A leucine on one helix of the mini-circle protein of Actinomycetes was the focus of this binding site, touched by all three CDR loops of the starting 112-residue nanobody. Nearby lay a second helix, carrying an arginine and a glycine, and a loop containing a proline. All complexes described here were modelled, and all binding outcomes were predictions rather than measurements.

Target sequence, possibly one domain of the protein: MMGIQVQGTAVDVERAALLRTLEEMRGNVRYTVRNLTDEQADQRTTASELCLGGVVKHLARGERHWIRFILDGDPGIDYADPQVLAGHLESMRMQEGETLAGLLAEYGETAQETERVVHGLPDLEVNQKLPSAPWWPEDAWWTARDVLLHLIAETAQHAGHCDIIRETLDGQKTMG

Starting nanobody: EVQLVESGGGLVQAGGSLRLSCVASGITISGKLMAWYRQPPGNERDWVATILRDSTYYADSVKGRFTVSRDNAKNTLYLQMNSLEPEDTATYYCWDVLDDIWGQGTLVTVSS

Backbone model:
């Protein structure tokens, strides 16, 4: 048995609730990008630079980053470095050779990593010092719980962005 | 080829000790989130111990009796098991949590 076991391990009500909620938010994102071509996923349909494929990529790689942060801490990235900024901008847009199907597969793999790591942690209080960045207070620390709450909030926010982008593209709605 | 191979299991009398090894190849385990699980006969896998960086964590049932450690030079995870009880009888597995790699397991039988 290579997956997460429910029987034979203590059920952690908090972990289950956080993981279920995150999966629901991922589900909203996946639903908004259903039945699209790569060209449609690459379109900017609002005043923002966002496209559906870019949001999926951003969420997949951002989630992986934060889960790896729980394990490894601050990777020592200088967020004032222009190359780091360029990589961030790339993460928000589809690049040559990327497909929506490939990005969705990456997102699914990331989701499974998150579940394994969260299941494998001794508790949600393990913590790491946040990277040096203009938007974080000095000496700020996040627990694994903080990371999961952040992921839920960010995924929900971007699911809302996806709804607006999708509706503008072809009228499809999550709630309608 | 990435593998985790457990060894060191066997038959031991209650109160005895065993040291399990999990040798990794194809990956480096230094600093990684690694865990020991055990599967008693006819049951699901139960968590035993976890190591993340230099911190170690234990299930209540083994706290004070078992110690997890790693030797980075040998790329090996260890589980030292002392004061063994018949309830510790199980197949013991090591797990690389992030990469989802399990060993094949090593059987520990604790006789009364």
């Amino acid at each position: 048995m290579m997956g997460i076991q429910v029987q034979g391990t203590a059920v952690d009500v908090e972990r289950a609730a956080l993981l279920r909620t995150l999966e629901e938010m991922r589900g909203n994102v996946r639903y908004t990008v259903r039945n699209l071509t790569d060209e449609q996923a690459d379109q900017r349909t609002t005043a923002s630079e966002l496209c559906l494929g870019g949001v999926v990529k951003h969420l997949a790689r951002g989630e992986r980053h934060w889960i790896r942060f729980i394990l490894d801490g601050d990777p020592g990235i200088d967020y004032a470095d222009p190359q780091v900024l360029a990589g961030h901008l790339e993460s928000m847009r589809m690049q040559e050779g990327e497909t929506l199907a490939g990005l969705l597969a990456e997102y699914g793999e990331t989701a499974q990593e998150t579940e394994r790591v969260v299941h494998g942690l001794p508790d949600l209080e393990v913590n790491q010092k946040l990277p040096s960045a203009p938007w974080w207070p000095e000496d700020a620390w996040w627990t694994a719980r903080d990371v999961l709450l952040h992921l839920i909030a960010e995924t929900a926010q971007h699911a809302g962005h996806c709804d607006i982008i999708r509706e503008t593209l072809d009228g499809q709605k999550t709630m309608g | 080829e990435v593998q985790l191979v457990e060894s060191g299991g066997g038959l031991v009398q209650a109160g005895g000790s065993l040291r399990l090894s999990c040798v990794a190849s194809g990956i480096t385990i230094s600093g990684k989130l690694m865990a020991w699980y055990r599967q008693p006969p006819g049951n699901e896998r139960d968590w035993v111990a976890t190591i993340l960086r230099d911190s170690t964590y234990y299930a209540d049932s083994v706290k004070g009796r078992f110690t997890v450690s790693r030797d980075n030079a040998k790329n090996t995870l260890y589980l030292q098991m002392n004061s063994l009880e018949p309830e510790d009888t199980a197949t013991y597995y090591c797990w690389d949590v992030l990469d989802d790699i399990w060993g094949q397991g090593t059987l520990v039988t604790v006789s009364s």

Residues were numbered sequentially along each chain, without an antibody numbering scheme. The central leucine was target L71. Each candidate carried mutations in the nanobody and was compared with the parent sequence, the best design up to that point.

## Candidate 1: L33V, Y57L and W95L

Three binder side chains were made smaller: L33 in CDR1, which rested on target L71; Y57 in CDR2, which lay against target P122; and W95 in CDR3, which grazed target R116 and G120. The predicted result was a large loss of binding, and the starting sequence was kept. No reliable complex emerged. Too much nonpolar surface may have been removed, although no single mutation could be blamed.

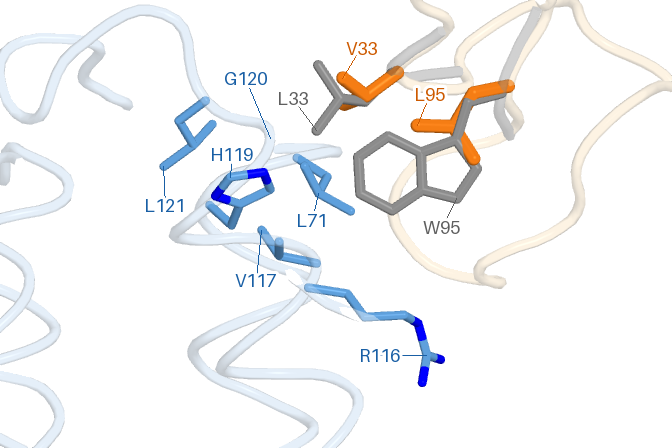
L33V and W95L, overlaid on the parent pose near target L71, R116 and G120, with old side chains gray, new ones orange and target residues blue. These views use one predicted model apiece and draw its polar contacts as dashes; a bond that most other predictions lack is treated as absent in the text.

## Candidate 2: L98V

Binder L98, in CDR3, packed against target R68, L71 and E113, and its backbone hydrogen-bonded to target R116. With valine there, the candidate was predicted to perform far worse than the parent and was discarded. Its placement was uncertain, but the shorter side chain plausibly could not span both helices.

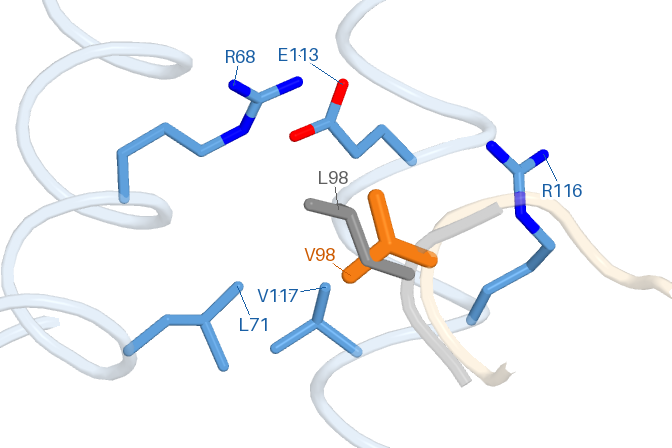
L98V beside target R68, L71, E113 and R116.

## Candidate 3: D100N

D100, also in CDR3, lay against target R116. Replacing it with asparagine made essentially no predicted difference, so the parent stood. N100 kept the same contact, suggesting that the negative charge contributed little in this pose.

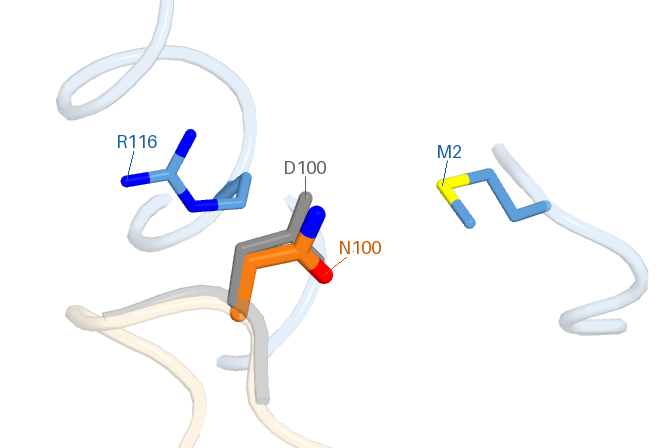
D100N with target M2 and R116.

## Candidate 4: V97I

V97 in CDR3 touched target G120. In the model, isoleucine left the binder better at binding, and this candidate became the parent sequence. I97 retained G120, packed against target R116 and made a backbone hydrogen bond to it, while binder L98 gained contact with target V117. Glycine leaves room on a helix surface, and the extra carbon probably helped seat the loop there.

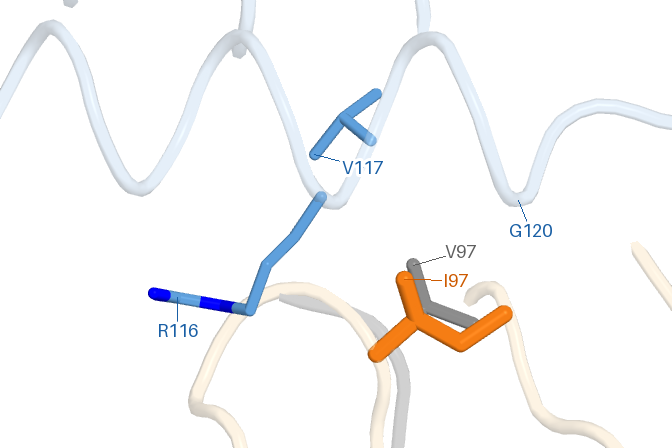
V97I against target R116, V117 and G120.

## Candidate 5: I97L

The new I97, lying on target R116 and G120, was exchanged for its isomer leucine. Predicted binding fell far below that of the parent, which was retained. The model found no dependable pose. Since size and hydrophobicity were unchanged, shape was the likely cause: isoleucine and valine both branch next to the backbone, whereas leucine branches further out.

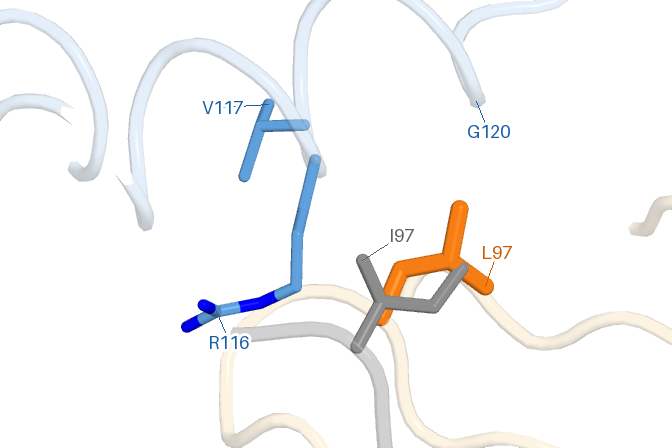
I97L near target R116, V117 and G120.

## Candidate 6: L33M

Binder L33, in contact with target L71, became the longer, unbranched methionine. Predicted binding worsened sharply, and the mutation was dropped. No trustworthy complex was obtained, so contacts could not explain why so conservative a change fared poorly in this background.

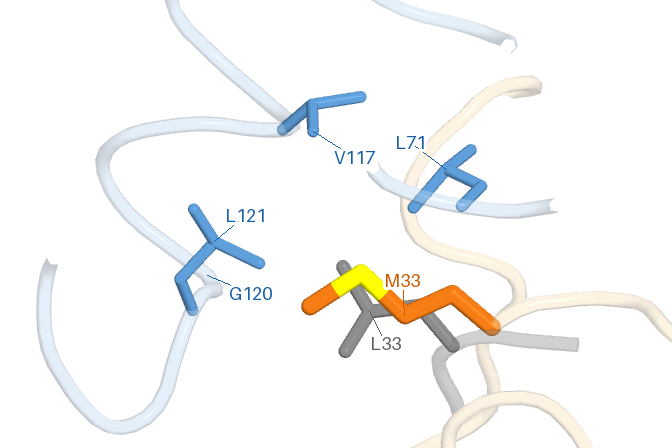
L33M among target L71, V117, G120 and L121.

## Candidate 7: L98V

Valine was tried at position 98 in the parent carrying I97, where leucine touched target R68, L71, E113 and V117. The prediction was a plain loss, and leucine stayed. V98 kept E113 and the backbone hydrogen bond to target R116 but lost the other side-chain contacts, supporting the inference that this position needed reach.

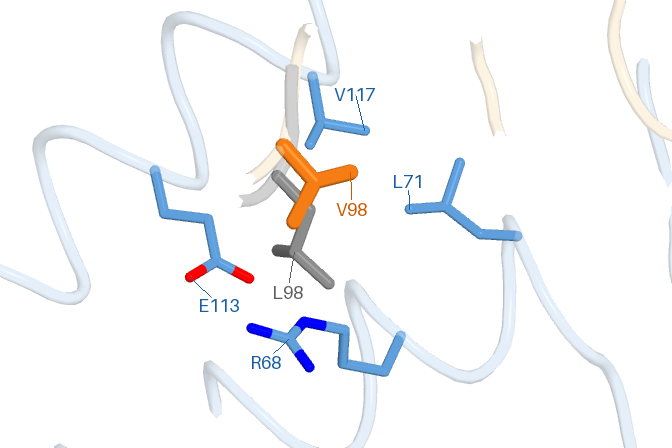
L98V with target R68, L71, E113 and V117.

## Candidate 8: Y57W

Y57 in CDR2, which rested on target P122, was enlarged to tryptophan. The candidate outperformed the parent in the prediction and replaced it. W57 lay on the same proline and gained no new partner. Proline rings stack well on aromatic faces, so the broader indole may simply have covered it better.

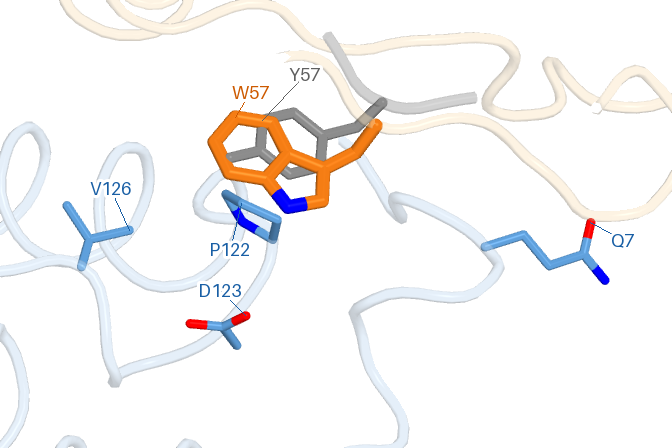
Y57W beside target P122, D123 and V126.

## Candidate 9: L52Q

L52 in CDR2, another residue packed against target L71, was changed to glutamine. The computed outcome was much worse, and the parent was unchanged. The binder could not be placed with confidence. In this background, the amide probably sacrificed a hydrophobic contact without finding compensating hydrogen bonds.

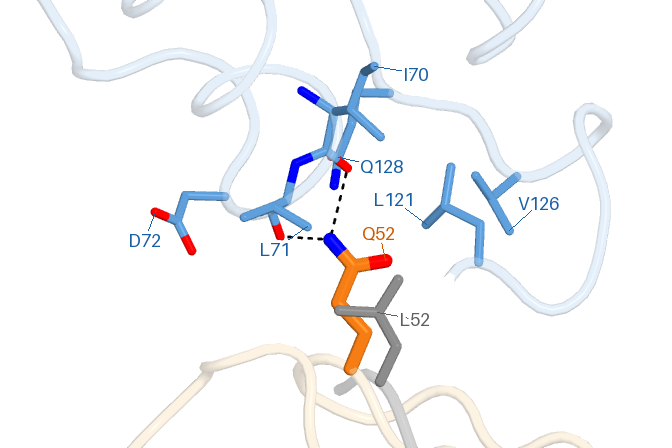
L52Q near target I70, L71 and D72.

## Candidate 10: L33M

Methionine was tested at position 33 in the parent carrying W57, where leucine touched target L71 and L121. In the model, it left binding about the same and was not adopted. M33 kept both contacts and added target V117 and G120. Binder W95 packed against target R116 and binder D100 formed a salt bridge with it, but binder I97 lost G120. These changes may have offset one another, and the contrast with candidate 6 suggested that tolerance of methionine depended on the surrounding sequence.

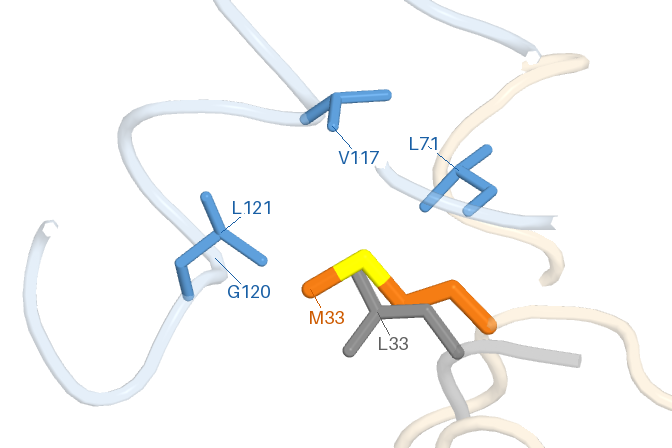
L33M with target L71, V117, G120 and L121.

## Candidate 11: I97Y

Binder I97, packed on target R116 and G120, was replaced by tyrosine. The prediction placed this candidate far below the parent, and isoleucine was kept. Y97 preserved the backbone hydrogen bond and the G120 contact but no longer packed on R116. Binder L33 gained target V117 and G120, and binder W95 gained R116, evidently without compensating. Like leucine, tyrosine lacked the branch near the backbone that seemed to suit this position.

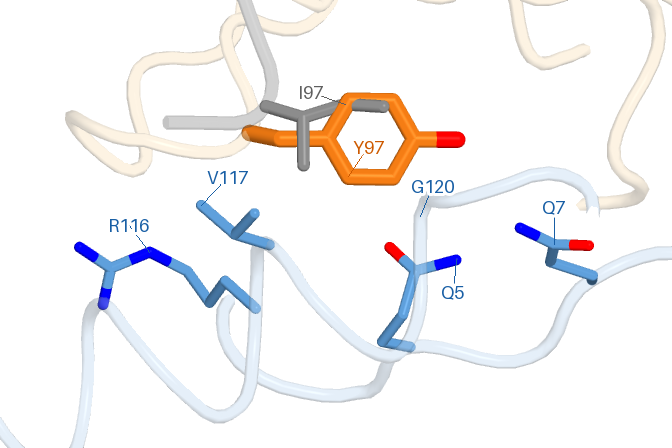
I97Y against target R116, V117 and G120.

## Candidate 12: L33S, R53N and D100G

These mutations shortened binder L33, which touched target L71 and L121; R53 in CDR2, which hydrogen-bonded to the backbone of target L71; and D100, which lay on target R116. Predicted binding deteriorated greatly, and none was carried forward. No convincing pose remained. Lost packing, lost reach and a more flexible CDR3 could each have contributed.

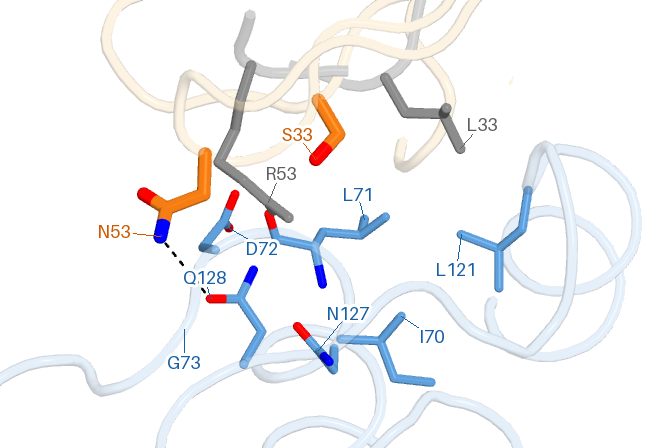
R53N and L33S near target L71, D72, L121 and N127.

## Candidate 13: R53M

Binder R53, the hydrogen-bond donor to the backbone of target L71, was changed alone to methionine. The predicted effect was a large loss, so arginine remained. The complex was again uncertain. Methionine preserves much of arginine's length but has neither its charge nor its donors, which implied that the polar tip mattered.

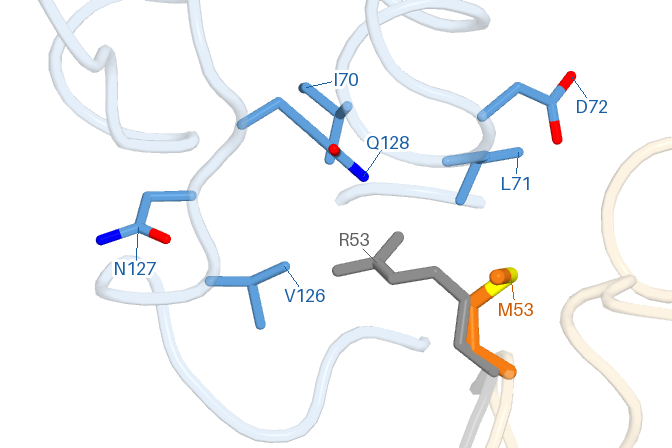
R53M beside target L71, D72, N127 and Q128.

## Candidate 14: L33M, L52Q and L98R

All three binder leucines around target L71 were replaced together. L33 had also touched target L121, and L98 had touched target R68, E113 and V117, with a backbone hydrogen bond to R116. The candidate was predicted to outperform the parent by a wide margin and became the new parent sequence.

The pose shifted. M33 packed on target L71, L121, P122 and V126, and Q52 hydrogen-bonded to the backbone of target I70 and L71. R98 lay along target R68 and L71 and formed a salt bridge with target D72, despite the like charge of R68 nearby. Binder W47, in the framework, and T50, in CDR2, gained target P122. Binder R53 exchanged the L71 backbone for that of target N127, and binder I97 stopped packing on R116.

Neither L33M nor L52Q had helped alone, and L98R was never tested alone, so the credit belonged to the set. The shifted pose probably let polar groups find partners while methionine maintained the hydrophobic contact.

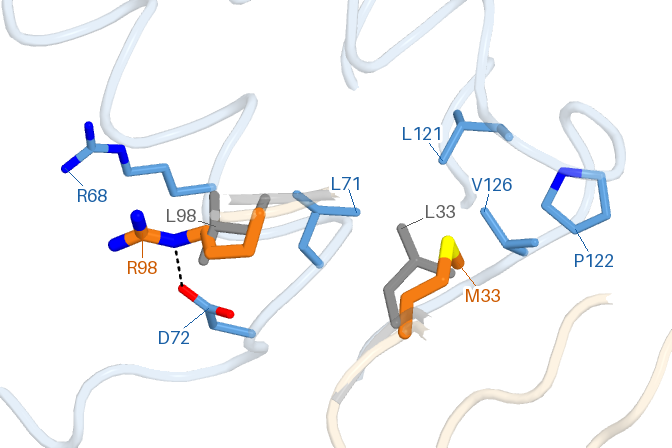
L98R and L33M, with the old binder overlaid on the new pose, near target R68, L71, D72, L121, P122 and V126.

## Candidate 15: R98Y

Binder R98, which packed on target R68 and L71 and paired with target D72, became tyrosine. The computed outcome was far worse, and arginine was retained. In another shifted pose, Y98 kept the packing, hydrogen-bonded to R68 and made a backbone hydrogen bond to target R116, while binder Y37 and W102 met target I4. However, the salt bridge disappeared, as did the bond from binder R53 to target N127. Pairing with D72 was therefore probably worth more than relieving the repulsion from R68.

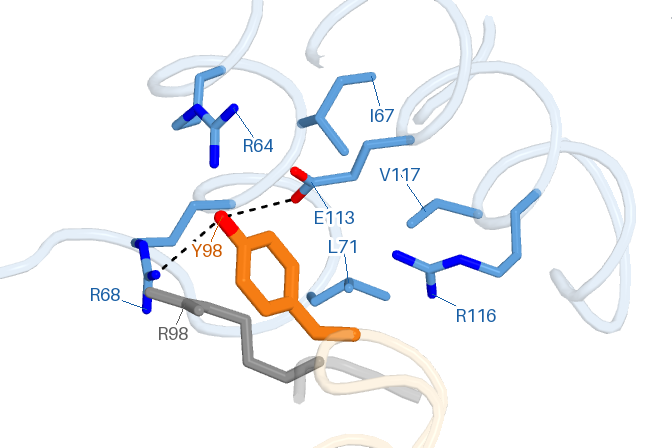
R98Y with target R68, L71, E113 and R116.

## Candidate 16: T50E, I97V and D100N

Binder T50 rested on target P122; I97 packed on target L71 and V117 and bonded through its backbone to R116; and D100 now formed a salt bridge with target R116. In the model, the three mutations left the binder far worse at binding, and all were rejected. No reliable pose was available to separate the possible costs of a charge beside proline, reduced packing and a lost ion pair. The earlier tolerance of D100N need not have survived the change of pose.

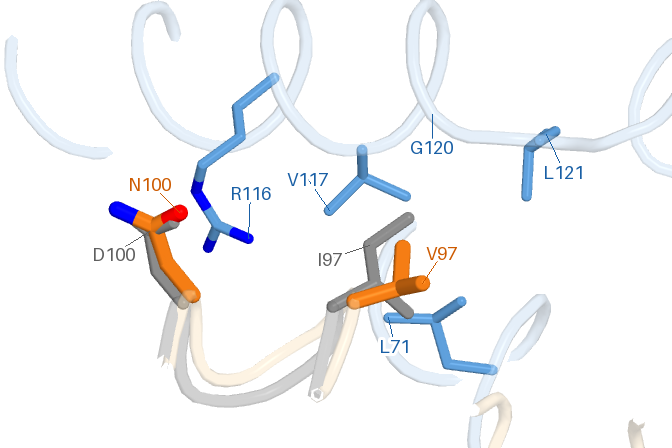
I97V and D100N, overlaid on the parent pose near target L71, R116, V117 and G120.

## Candidate 17: T50L, Q52N and W95Y

Here the mutations affected binder T50 on target P122, Q52 at the backbone of target I70 and L71, and W95 on target R116 and G120. Predicted binding lay far below that of the parent, which stood. The model gave no secure placement. Leucine may have crowded the proline, asparagine fallen short of the backbone, or tyrosine covered less of the helix.

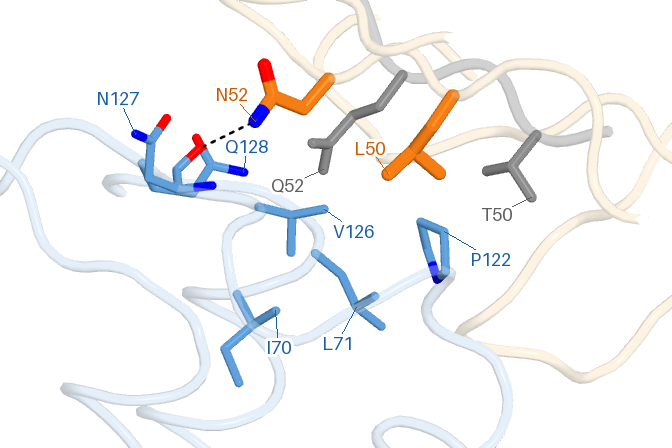
Q52N and T50L near target I70, L71, P122 and V126.

## The resulting design

Candidate 14 was the best design overall, carrying L33M, L52Q, Y57W, V97I and L98R. Its interface was modelled with confidence, and its predicted binding was far better than that of the starting nanobody.

Final sequence: EVQLVESGGGLVQAGGSLRLSCVASGITISGKMMAWYRQPPGNERDWVATIQRDSTWYADSVKGRFTVSRDNAKNTLYLQMNSLEPEDTATYYCWDIRDDIWGQGTLVTVSS

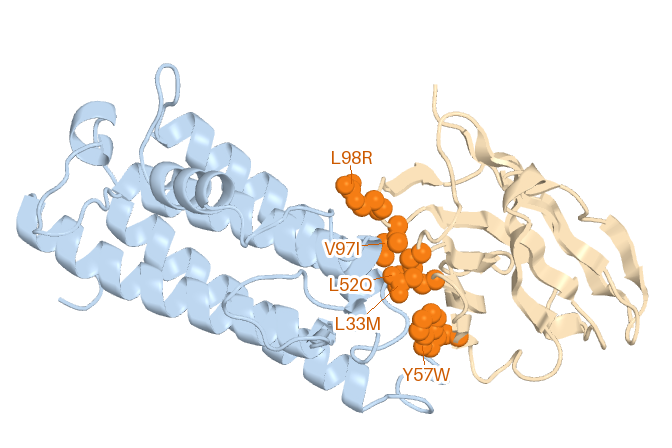
The final complex, with the target pale blue, the binder pale orange and side chains that differ from the start shown as orange spheres.

The predictions favored nonpolar cover over target L71 and its neighbors, bordered by polar side chains long enough to reach their partners. Isoleucine was preferred at binder position 97, against target L71 and V117, and tryptophan at 57, where it finally covered target P122 and V126 and hydrogen-bonded to D123. Methionine at 33, glutamine at 52 and arginine at 98 were favored as a group, respectively spanning the hydrophobic patch, bonding to the target backbone and pairing with target D72. Binder R53 supplied donors to target N127 and Q128, while binder W95 and D100 attended target R116, although their separate contributions in the final pose were untested.

The predictions disfavored leucine or tyrosine at binder position 97, valine or tyrosine at 98, methionine at 53, and glutamine at 52 without its companion mutations. Every combination that shortened two or more interface side chains was also predicted to bind much less well.